Designing a minibinder for a Sordariales NUDIX hydrolase domain-like protein

How does a small helical protein bind a surface crowded with negative charge? This site on the NUDIX hydrolase domain-like protein from Sordariales mixes glutamates and aspartates with exposed glycine backbone and several aromatic rings. Covering such polar groups displaces their water, so a binder has to offer new partners while also fitting the shape around them.

Target sequence: MSTTIIRTTQNFSFADSLRLFNVSSDAYLSANPTITTLVVSVVVMHNSRVLLIQRAATDGFPLQWECPGGGVDDGDVTLLHAAGRELREESGLIMSHAEAVLDDSTEWEHGNGRCRKITFLARIDSVSQAPLMPAVTLEPTEHQDFVWATKEEVERGLCDGRKLDFAYVGQSDTILHAFGSI

Starting binder, 68 residues: LTKAQRAFVEVQGSFRALAELDPDEAFEDARRRVRRLLGPEASDEEVEALSRKLMRRAYKFVFYLNHQ

Structure prediction before any mutation:
Amino acid sequence: MSTTIIRTTQNFSFADSLRLFNVSSDAYLSANPTITTLVVSVVVMHNSRVLLIQRAATDGFPLQWECPGGGVDDGDVTLLHAAGRELREESGLIMSHAEAVLDDSTEWEHGNGRCRKITFLARIDSVSQAPLMPAVTLEPTEHQDFVWATKEEVERGLCDGRKLDFAYVGQSDTILHAFGSI
Amino acid sequence: LTKAQRAFVEVQGSFRALAELDPDEAFEDARRRVRRLLGPEASDEEVEALSRKLMRRAYKFVFYLNHQ
């Protein structure tokens, strides 16, 4: 099985339940022919906190909070690599383990095609513990702030004086699902 | 405007236009915008790399438009 080879070349492991997502976008789309485009999102949990990043004031959906993520393209070896790439690009963090799919049923129309968003639960290797959570490196033209939020802070929509206005209406439910999985 | 701010404005315009185009047309529109941004001396590799980044961001933007 390619999992061992991919783990070696990609520096992360993944749960057996994710085998169907450890494929190229072309392979995934061939198996799901009504879908034309893929977006991945990554709920990163560490020490019972989730990483949230804030869209820059100069971006579309300005100042709104989100999990790392973005479109998948043919440069990504697998959908799990796309998740790791987005996490690294948007936070500087390195995914060490992909643990679960939190959602793969969110779809919308775009042009003559149909898009699907797949949300993964991911882990990182870090010895940091609260209150010293892992350092995050942002690209300031894309994101301007971050928090490591507890479950209660997500439920309240407030973390360290920051109001967590999510760009996606279902974001908090997905994150709370992640907390229920640990 | 700084270079970063101009890049943001180009990306913003591309995202809204790209919400209505088929994926292949959207990618080609992104390449045209990127070529204008980077200038005629930019390599095809640079144009392609930035265009892919814009498209990855554009799909997330379109996702948010559909799930407000």

All structures and binding effects described here are predicted by computation, with no experimental measurement behind them. Each variant is built on and compared with the current lead, the best design up to that point, beginning with the starting binder.

What happens with lysine in place of the binder's Arg56? The replacement is predicted to be severely damaging. From the third helix, arginine forms salt bridges with the target's Asp73 and Glu89 and lies against its Gly71, with a hydrogen bond between the backbones. Lysine pairs with target Glu86 and Glu89 but gives up Asp73 and Gly71, and binder Arg52 also loses its bridge to target Asp74. Since the charge is unchanged, arginine's reach and broad, flat tip probably matter. The starting binder remains the current lead.

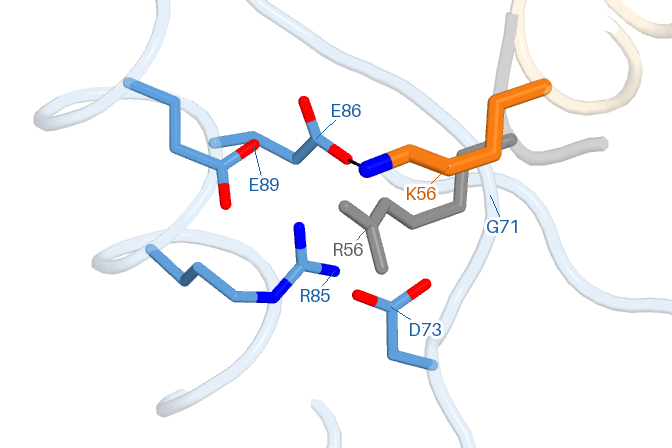
Lysine (orange) in place of binder Arg56 (gray), with target Gly71, Asp73, Arg85, Glu86 and Glu89 (blue). In every panel, a dashed line is a polar contact in that particular model; some don't hold up in repeat predictions, and the text doesn't count them.

How does the binder fare with lysine in place of Arg57 and valine in place of Tyr59? The pair is expected to help, and both third-helix replacements enter the current lead. Arg57 bridges to the target's Asp59 and rests on its Glu142, whereas lysine forms salt bridges with target Glu86, Glu90 and Glu142. Valine keeps tyrosine's contact with target Thr37 and exchanges His110 for the nonpolar Val39.

Elsewhere, binder Gln5 and Gln12 gain hydrogen bonds, while Gln68 loses one and Lys60 gives up its bridge to target Glu90. A better-placed charge or a closer nonpolar fit could explain the gain, but neither replacement can be credited alone.

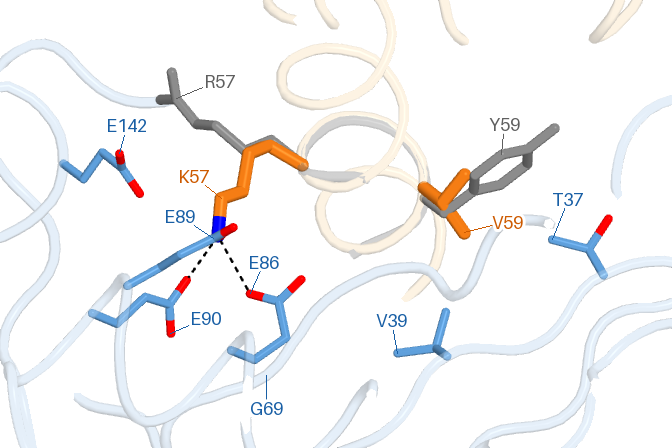
Lysine and valine in place of binder Arg57 and Tyr59, with target residues including Thr37, Val39, Glu86, Glu90 and Glu142.

What about glutamate in place of Ala17, in the binder's first helix? This variant is superior by the score and becomes the current lead. Neither side chain makes a lasting contact with the target, so the contacts leave the improvement unexplained.

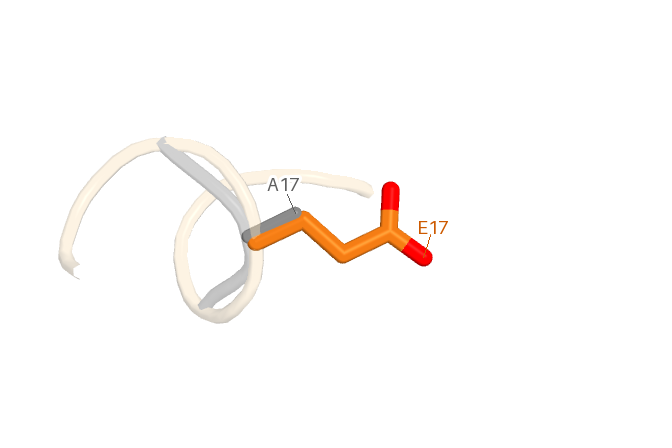
Glutamate in place of binder Ala17, with no target residue near enough to show.

What does histidine do in place of the binder's Leu1? It is predicted to be neutral, and leucine stays. Both residues only graze the target's Thr141 from the start of the chain, which probably leaves their different chemistry little to act on.

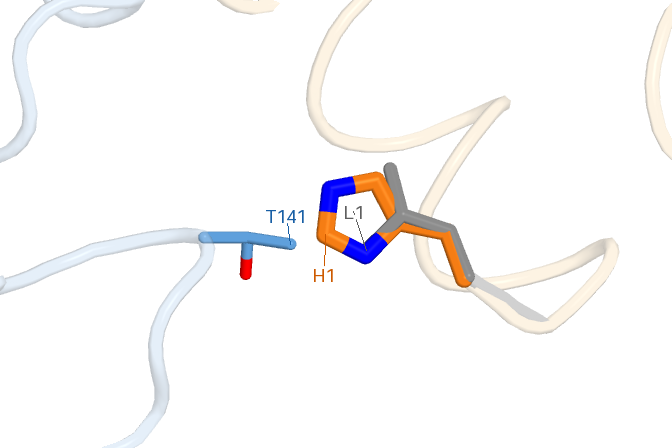
Histidine in place of binder Leu1, beside target Thr141.

What follows from phenylalanine in place of Ala58, in the binder's third helix? The replacement is predicted to be advantageous and is carried forward. Alanine has no stable partner on the target, while the larger ring reaches the target's His110. Binder Leu21 also gains a backbone hydrogen bond to that histidine, binder Arg16 bonds to the backbone of target Gly60, and binder Leu1 settles against target Thr141, although binder Gln12 loses its bond there. The added ring packing is a plausible source of the benefit.

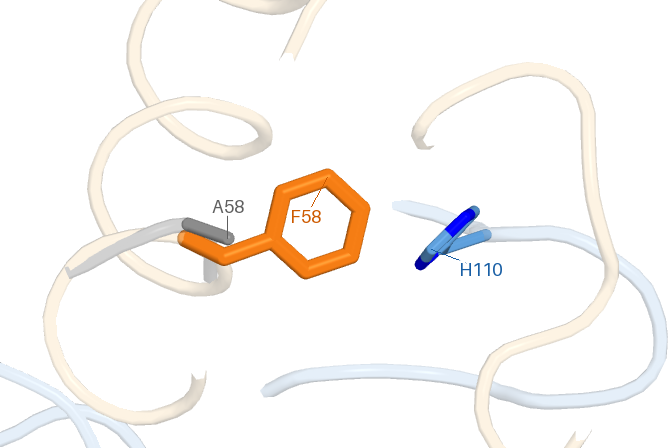
Phenylalanine in place of binder Ala58, with target His110.

How does tryptophan fare in place of the binder's Arg56? It is expected to hurt, so arginine stays. The indole lies against the target's Thr37, Val39 and Gly71 and hydrogen-bonds to its Asp73, but being uncharged it cannot keep the salt bridges to Asp73 and Glu89. Binder Arg52 loses its own bridge to Asp73 as well. Lysine and tryptophan both forfeit the Asp73 salt bridge and the Gly71 backbone bond, suggesting that this position needs arginine's charge and geometry together.

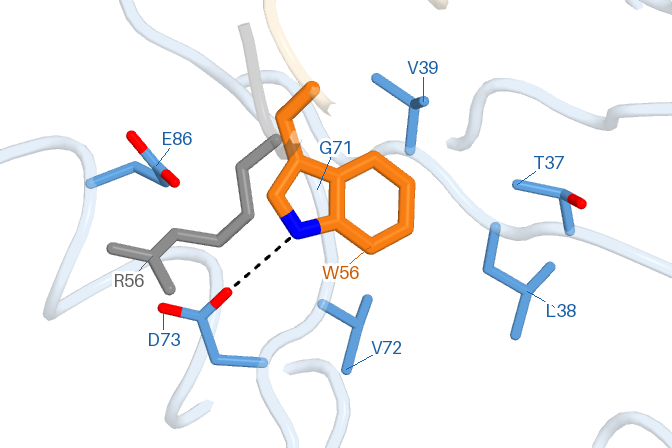
Tryptophan in place of binder Arg56, with target residues including Thr37, Val39, Gly71 and Asp73.

And glutamate in place of Ala4, in the binder's first helix? The variant is about level with the current lead by the score and is set aside. Neither residue holds a contact with the target. Binder Leu1 and Arg16 lose their contacts with target Thr141 and Gly60, which hints that those contribute little.

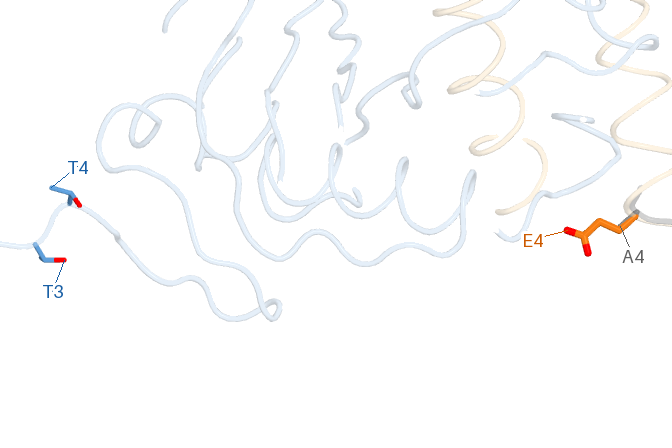
Glutamate in place of binder Ala4, with target Thr3 and Thr4.

What comes of serine in place of the binder's Asp22 together with methionine in place of its Phe63? The pair is predicted to be tolerated, without gain, and is not kept. Loop position 22 only skims the target either way. In the third helix, methionine preserves phenylalanine's packing with target Trp108 and Lys117 but loses Tyr168, while binder His67 gains a hydrogen bond to the backbone of target Glu107. A flexible nonpolar chain seems able to do much of the ring's job.

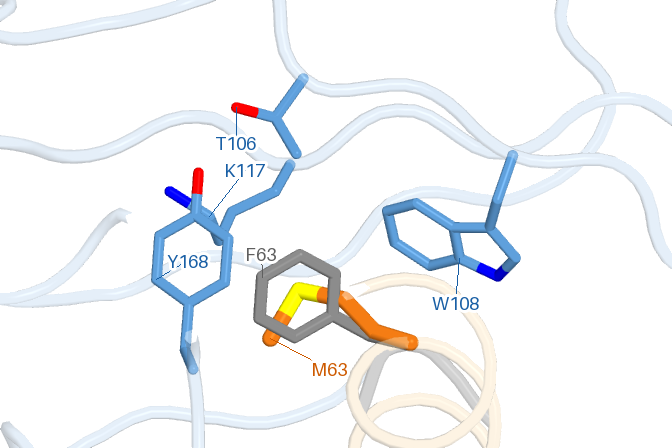
Methionine in place of binder Phe63, with target Thr106, Trp108, Lys117 and Tyr168.

What if the binder has isoleucine in place of both Ala4 and Glu46? This is expected neither to help nor to hurt, and the current lead stands. These positions, in the first and third helices, have no persistent target contact before or after, so the added nonpolar surface apparently finds nothing on the target to cover.

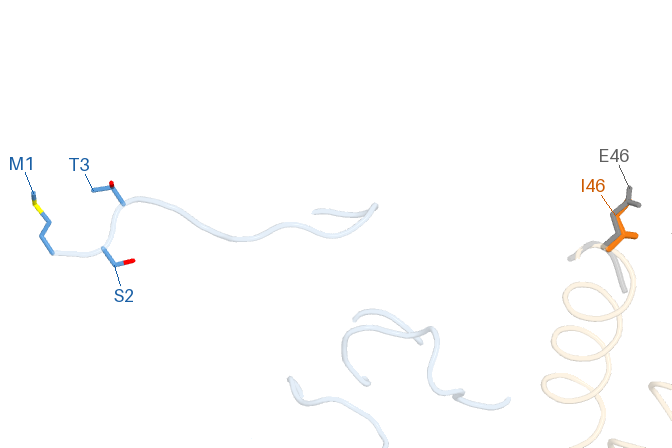
Isoleucine in place of binder Glu46, with target Met1, Ser2 and Thr3.

How does tryptophan compare in place of the binder's Phe63? It is roughly equal by the score, and phenylalanine remains. The larger ring retains the target's Trp108, Lys117 and Tyr168 and extends to its Val39 and Ser41. Binder Lys60, meanwhile, comes near the like-charged target Arg55. There appears to be room for more bulk here, but touching more residues brings no predicted advantage.

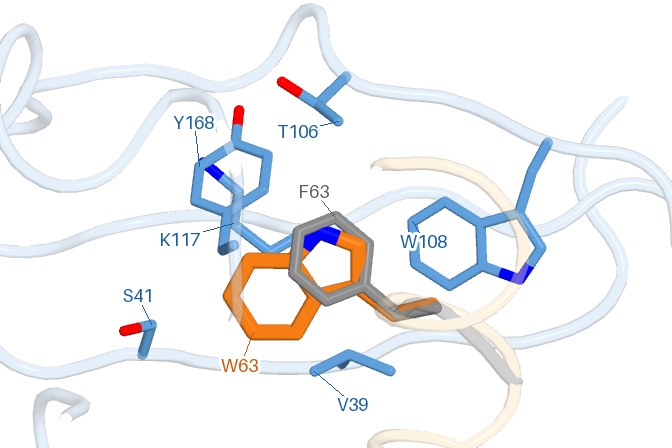
Tryptophan in place of binder Phe63, with target residues including Val39, Ser41, Trp108, Lys117 and Tyr168.

What is the effect of valine in place of the binder's Leu65? It is predicted to make little difference and is not adopted. Both side chains rest against the target's Phe61 from near the end of the third helix, so the shorter one seems sufficient.

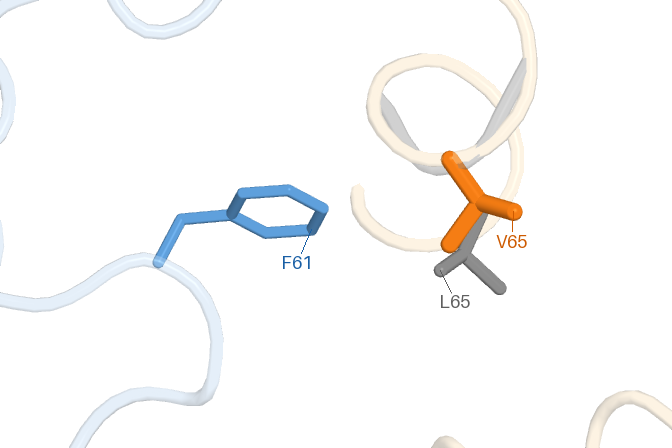
Valine in place of binder Leu65, beside target Phe61.

What about leucine in place of Val59 with histidine in place of Asn66, both in the binder's third helix? The variant is on a par with the current lead by the score, and neither replacement is kept. Leucine holds on to the target's Thr37 but trades its Val39 for Gly71. Histidine lies against target Trp108, as asparagine does, and adds a hydrogen bond to the backbone of target Glu109. This pair alone cannot show whether the effects are small or cancel.

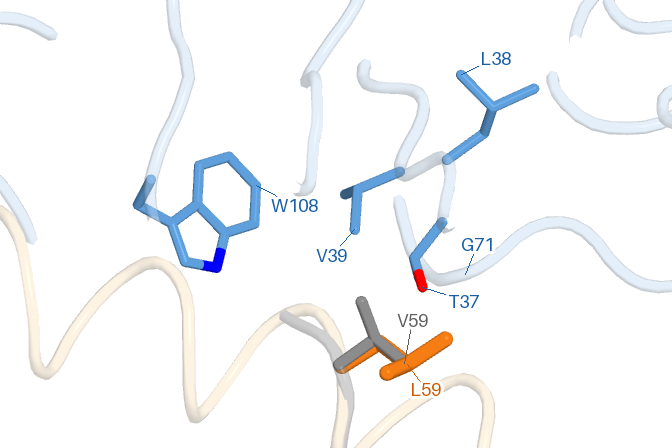
Leucine in place of binder Val59, with target residues including Thr37, Val39 and Gly71.

What happens with leucine in place of Arg16, in the binder's first helix? The replacement is predicted to be tolerated, leaving the current lead unchanged. Leucine cannot supply arginine's hydrogen bond to the backbone of target Gly60, and binder Leu1 and Arg56 lose some packing. That bond again looks dispensable, perhaps because water can take its place.

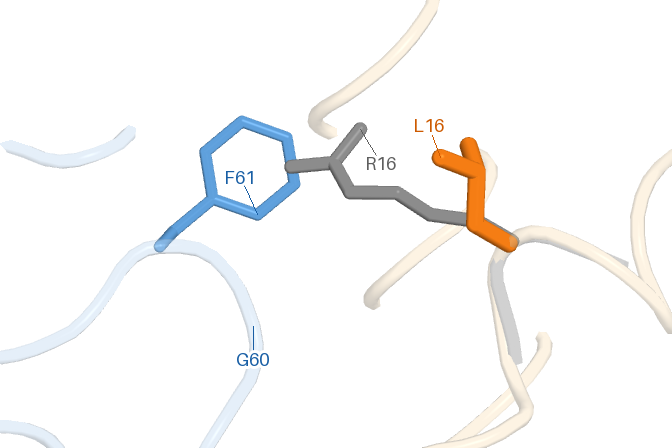
Leucine in place of binder Arg16, with target Gly60 and Phe61.

How does histidine in place of the binder's Asn66 do by itself? It is expected to leave binding much the same, so asparagine stays. The contact with target Trp108 persists and the bond to the target's Glu109 backbone reappears. A new hydrogen bond may only repay the cost of displacing water. The result also suggests that leucine at position 59 is close to neutral in the earlier pair.

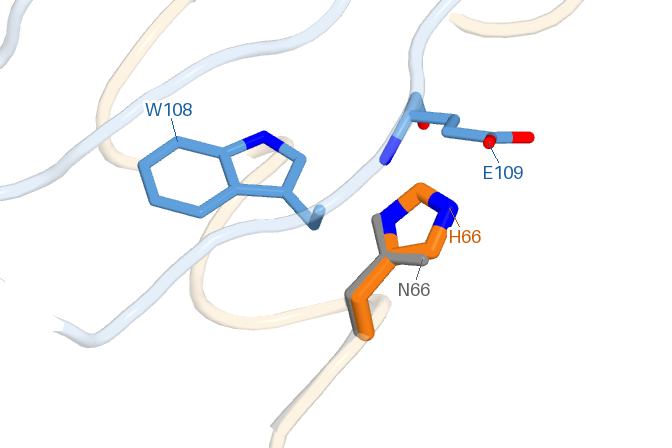
Histidine in place of binder Asn66, with target Trp108 and Glu109.

What results from lysine in place of the binder's Ala4 and aspartate in place of its Tyr64? The variant is inferior by the score and is dropped. Position 4 still has no lasting target contact. Tyr64, in the third helix, nestles among the target's Arg55, Phe61, Glu66, Ala167 and Tyr168 and hydrogen-bonds to Glu66. Aspartate gains a salt bridge to Arg55 but keeps only the packing with Phe61, and binder Lys60 loses its bond to the backbone of target Cys67. Losing the tyrosine is the likelier cause, although neither replacement is tested alone.

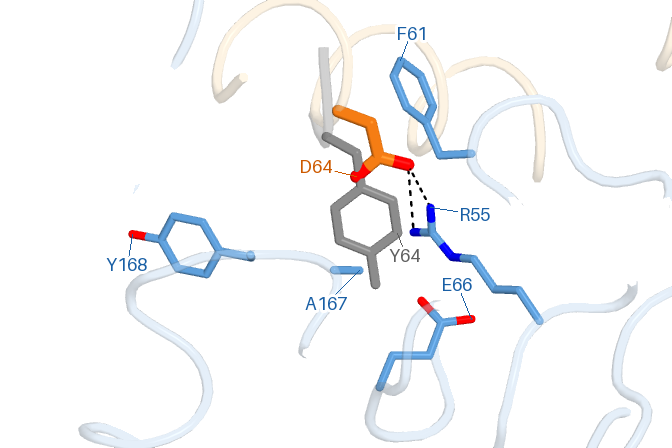
Aspartate in place of binder Tyr64, with target Arg55, Phe61, Glu66, Ala167 and Tyr168.

How does the binder respond to alanine in place of Ser14 and leucine in place of Val59? The combination is predicted to be neutral and is not carried forward. Position 14, in the first helix, engages the target in neither form. Leucine again keeps target Thr37 and swaps Val39 for Gly71, consistent with either aliphatic side chain suiting this spot.

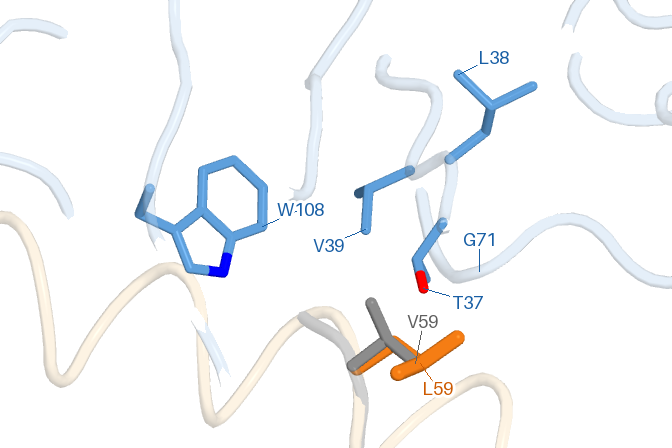
Leucine in place of binder Val59, with target Thr37, Leu38, Val39, Gly71 and Trp108.

What does threonine do in place of Val62, in the binder's third helix? It is about even by the score, and valine is retained. Similar in shape, threonine stays against the target's His110 and adds a hydrogen bond to its Trp108. Among other shifts, binder Asp22 bonds to target Asn112 and binder Lys60 approaches the positive target Arg55. The position seems to accept a hydroxyl without profiting from it.

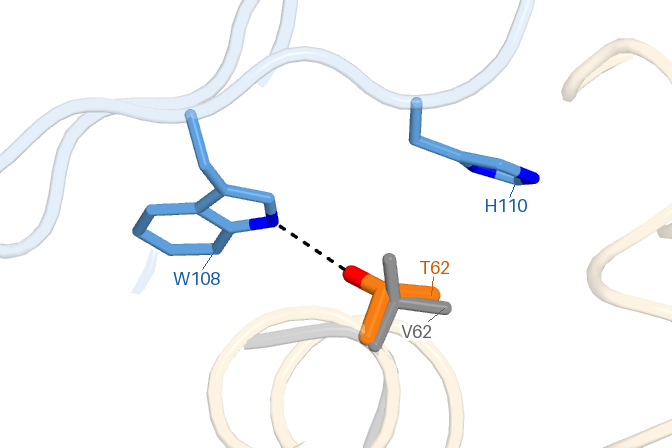
Threonine in place of binder Val62, with target Trp108 and His110.

Which design is best overall? It has glutamate in place of Ala17, lysine in place of Arg57, phenylalanine in place of Ala58 and valine in place of Tyr59. It is far superior to the starting binder by the score, and its interface is predicted with confidence.

Final binder: LTKAQRAFVEVQGSFRELAELDPDEAFEDARRRVRRLLGPEASDEEVEALSRKLMRKFVKFVFYLNHQ

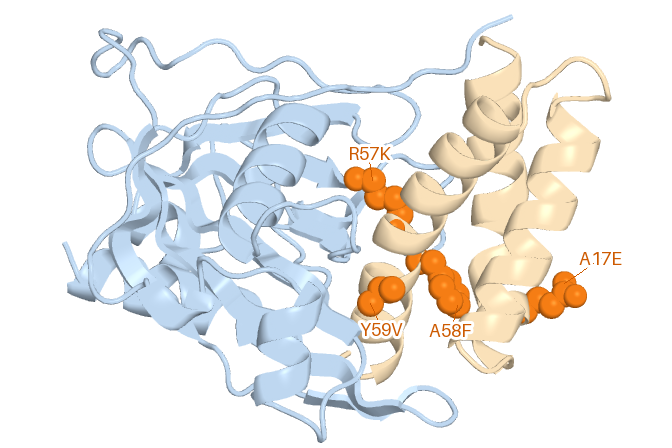
The whole final complex, with the target pale blue, the binder pale orange and the side chains that differ from the start as orange spheres.

What does this target want from a binder? The predictions favor a helix that places positive charges precisely among the target's acids. Binder Arg56 spans target Asp73 and Glu89 while bonding to the Gly71 backbone, and binder Lys57 meets target Glu86, Glu90 and Glu142. The binder's Arg52, Lys53 and Lys60 extend this modelled network, though they are never varied. Glutamate at binder position 17 is also favored, for no reason visible in the contacts.

Alongside the charges, the predictions favor fitted nonpolar groups on the binder: phenylalanine at 58 against target His110, valine or leucine at 59 beside target Thr37, and a sizeable hydrophobic residue at 63 against target Trp108. Tyrosine at 64 appears to offer both broad packing and a hydrogen bond to target Glu66. They argue against lysine or tryptophan at 56, and probably against a small acid at 64. Little is expected from the replacements tried at peripheral binder positions such as 1, 4, 14, 16, 22 and 46, or from extra hydrogen bonds at 62 and 66.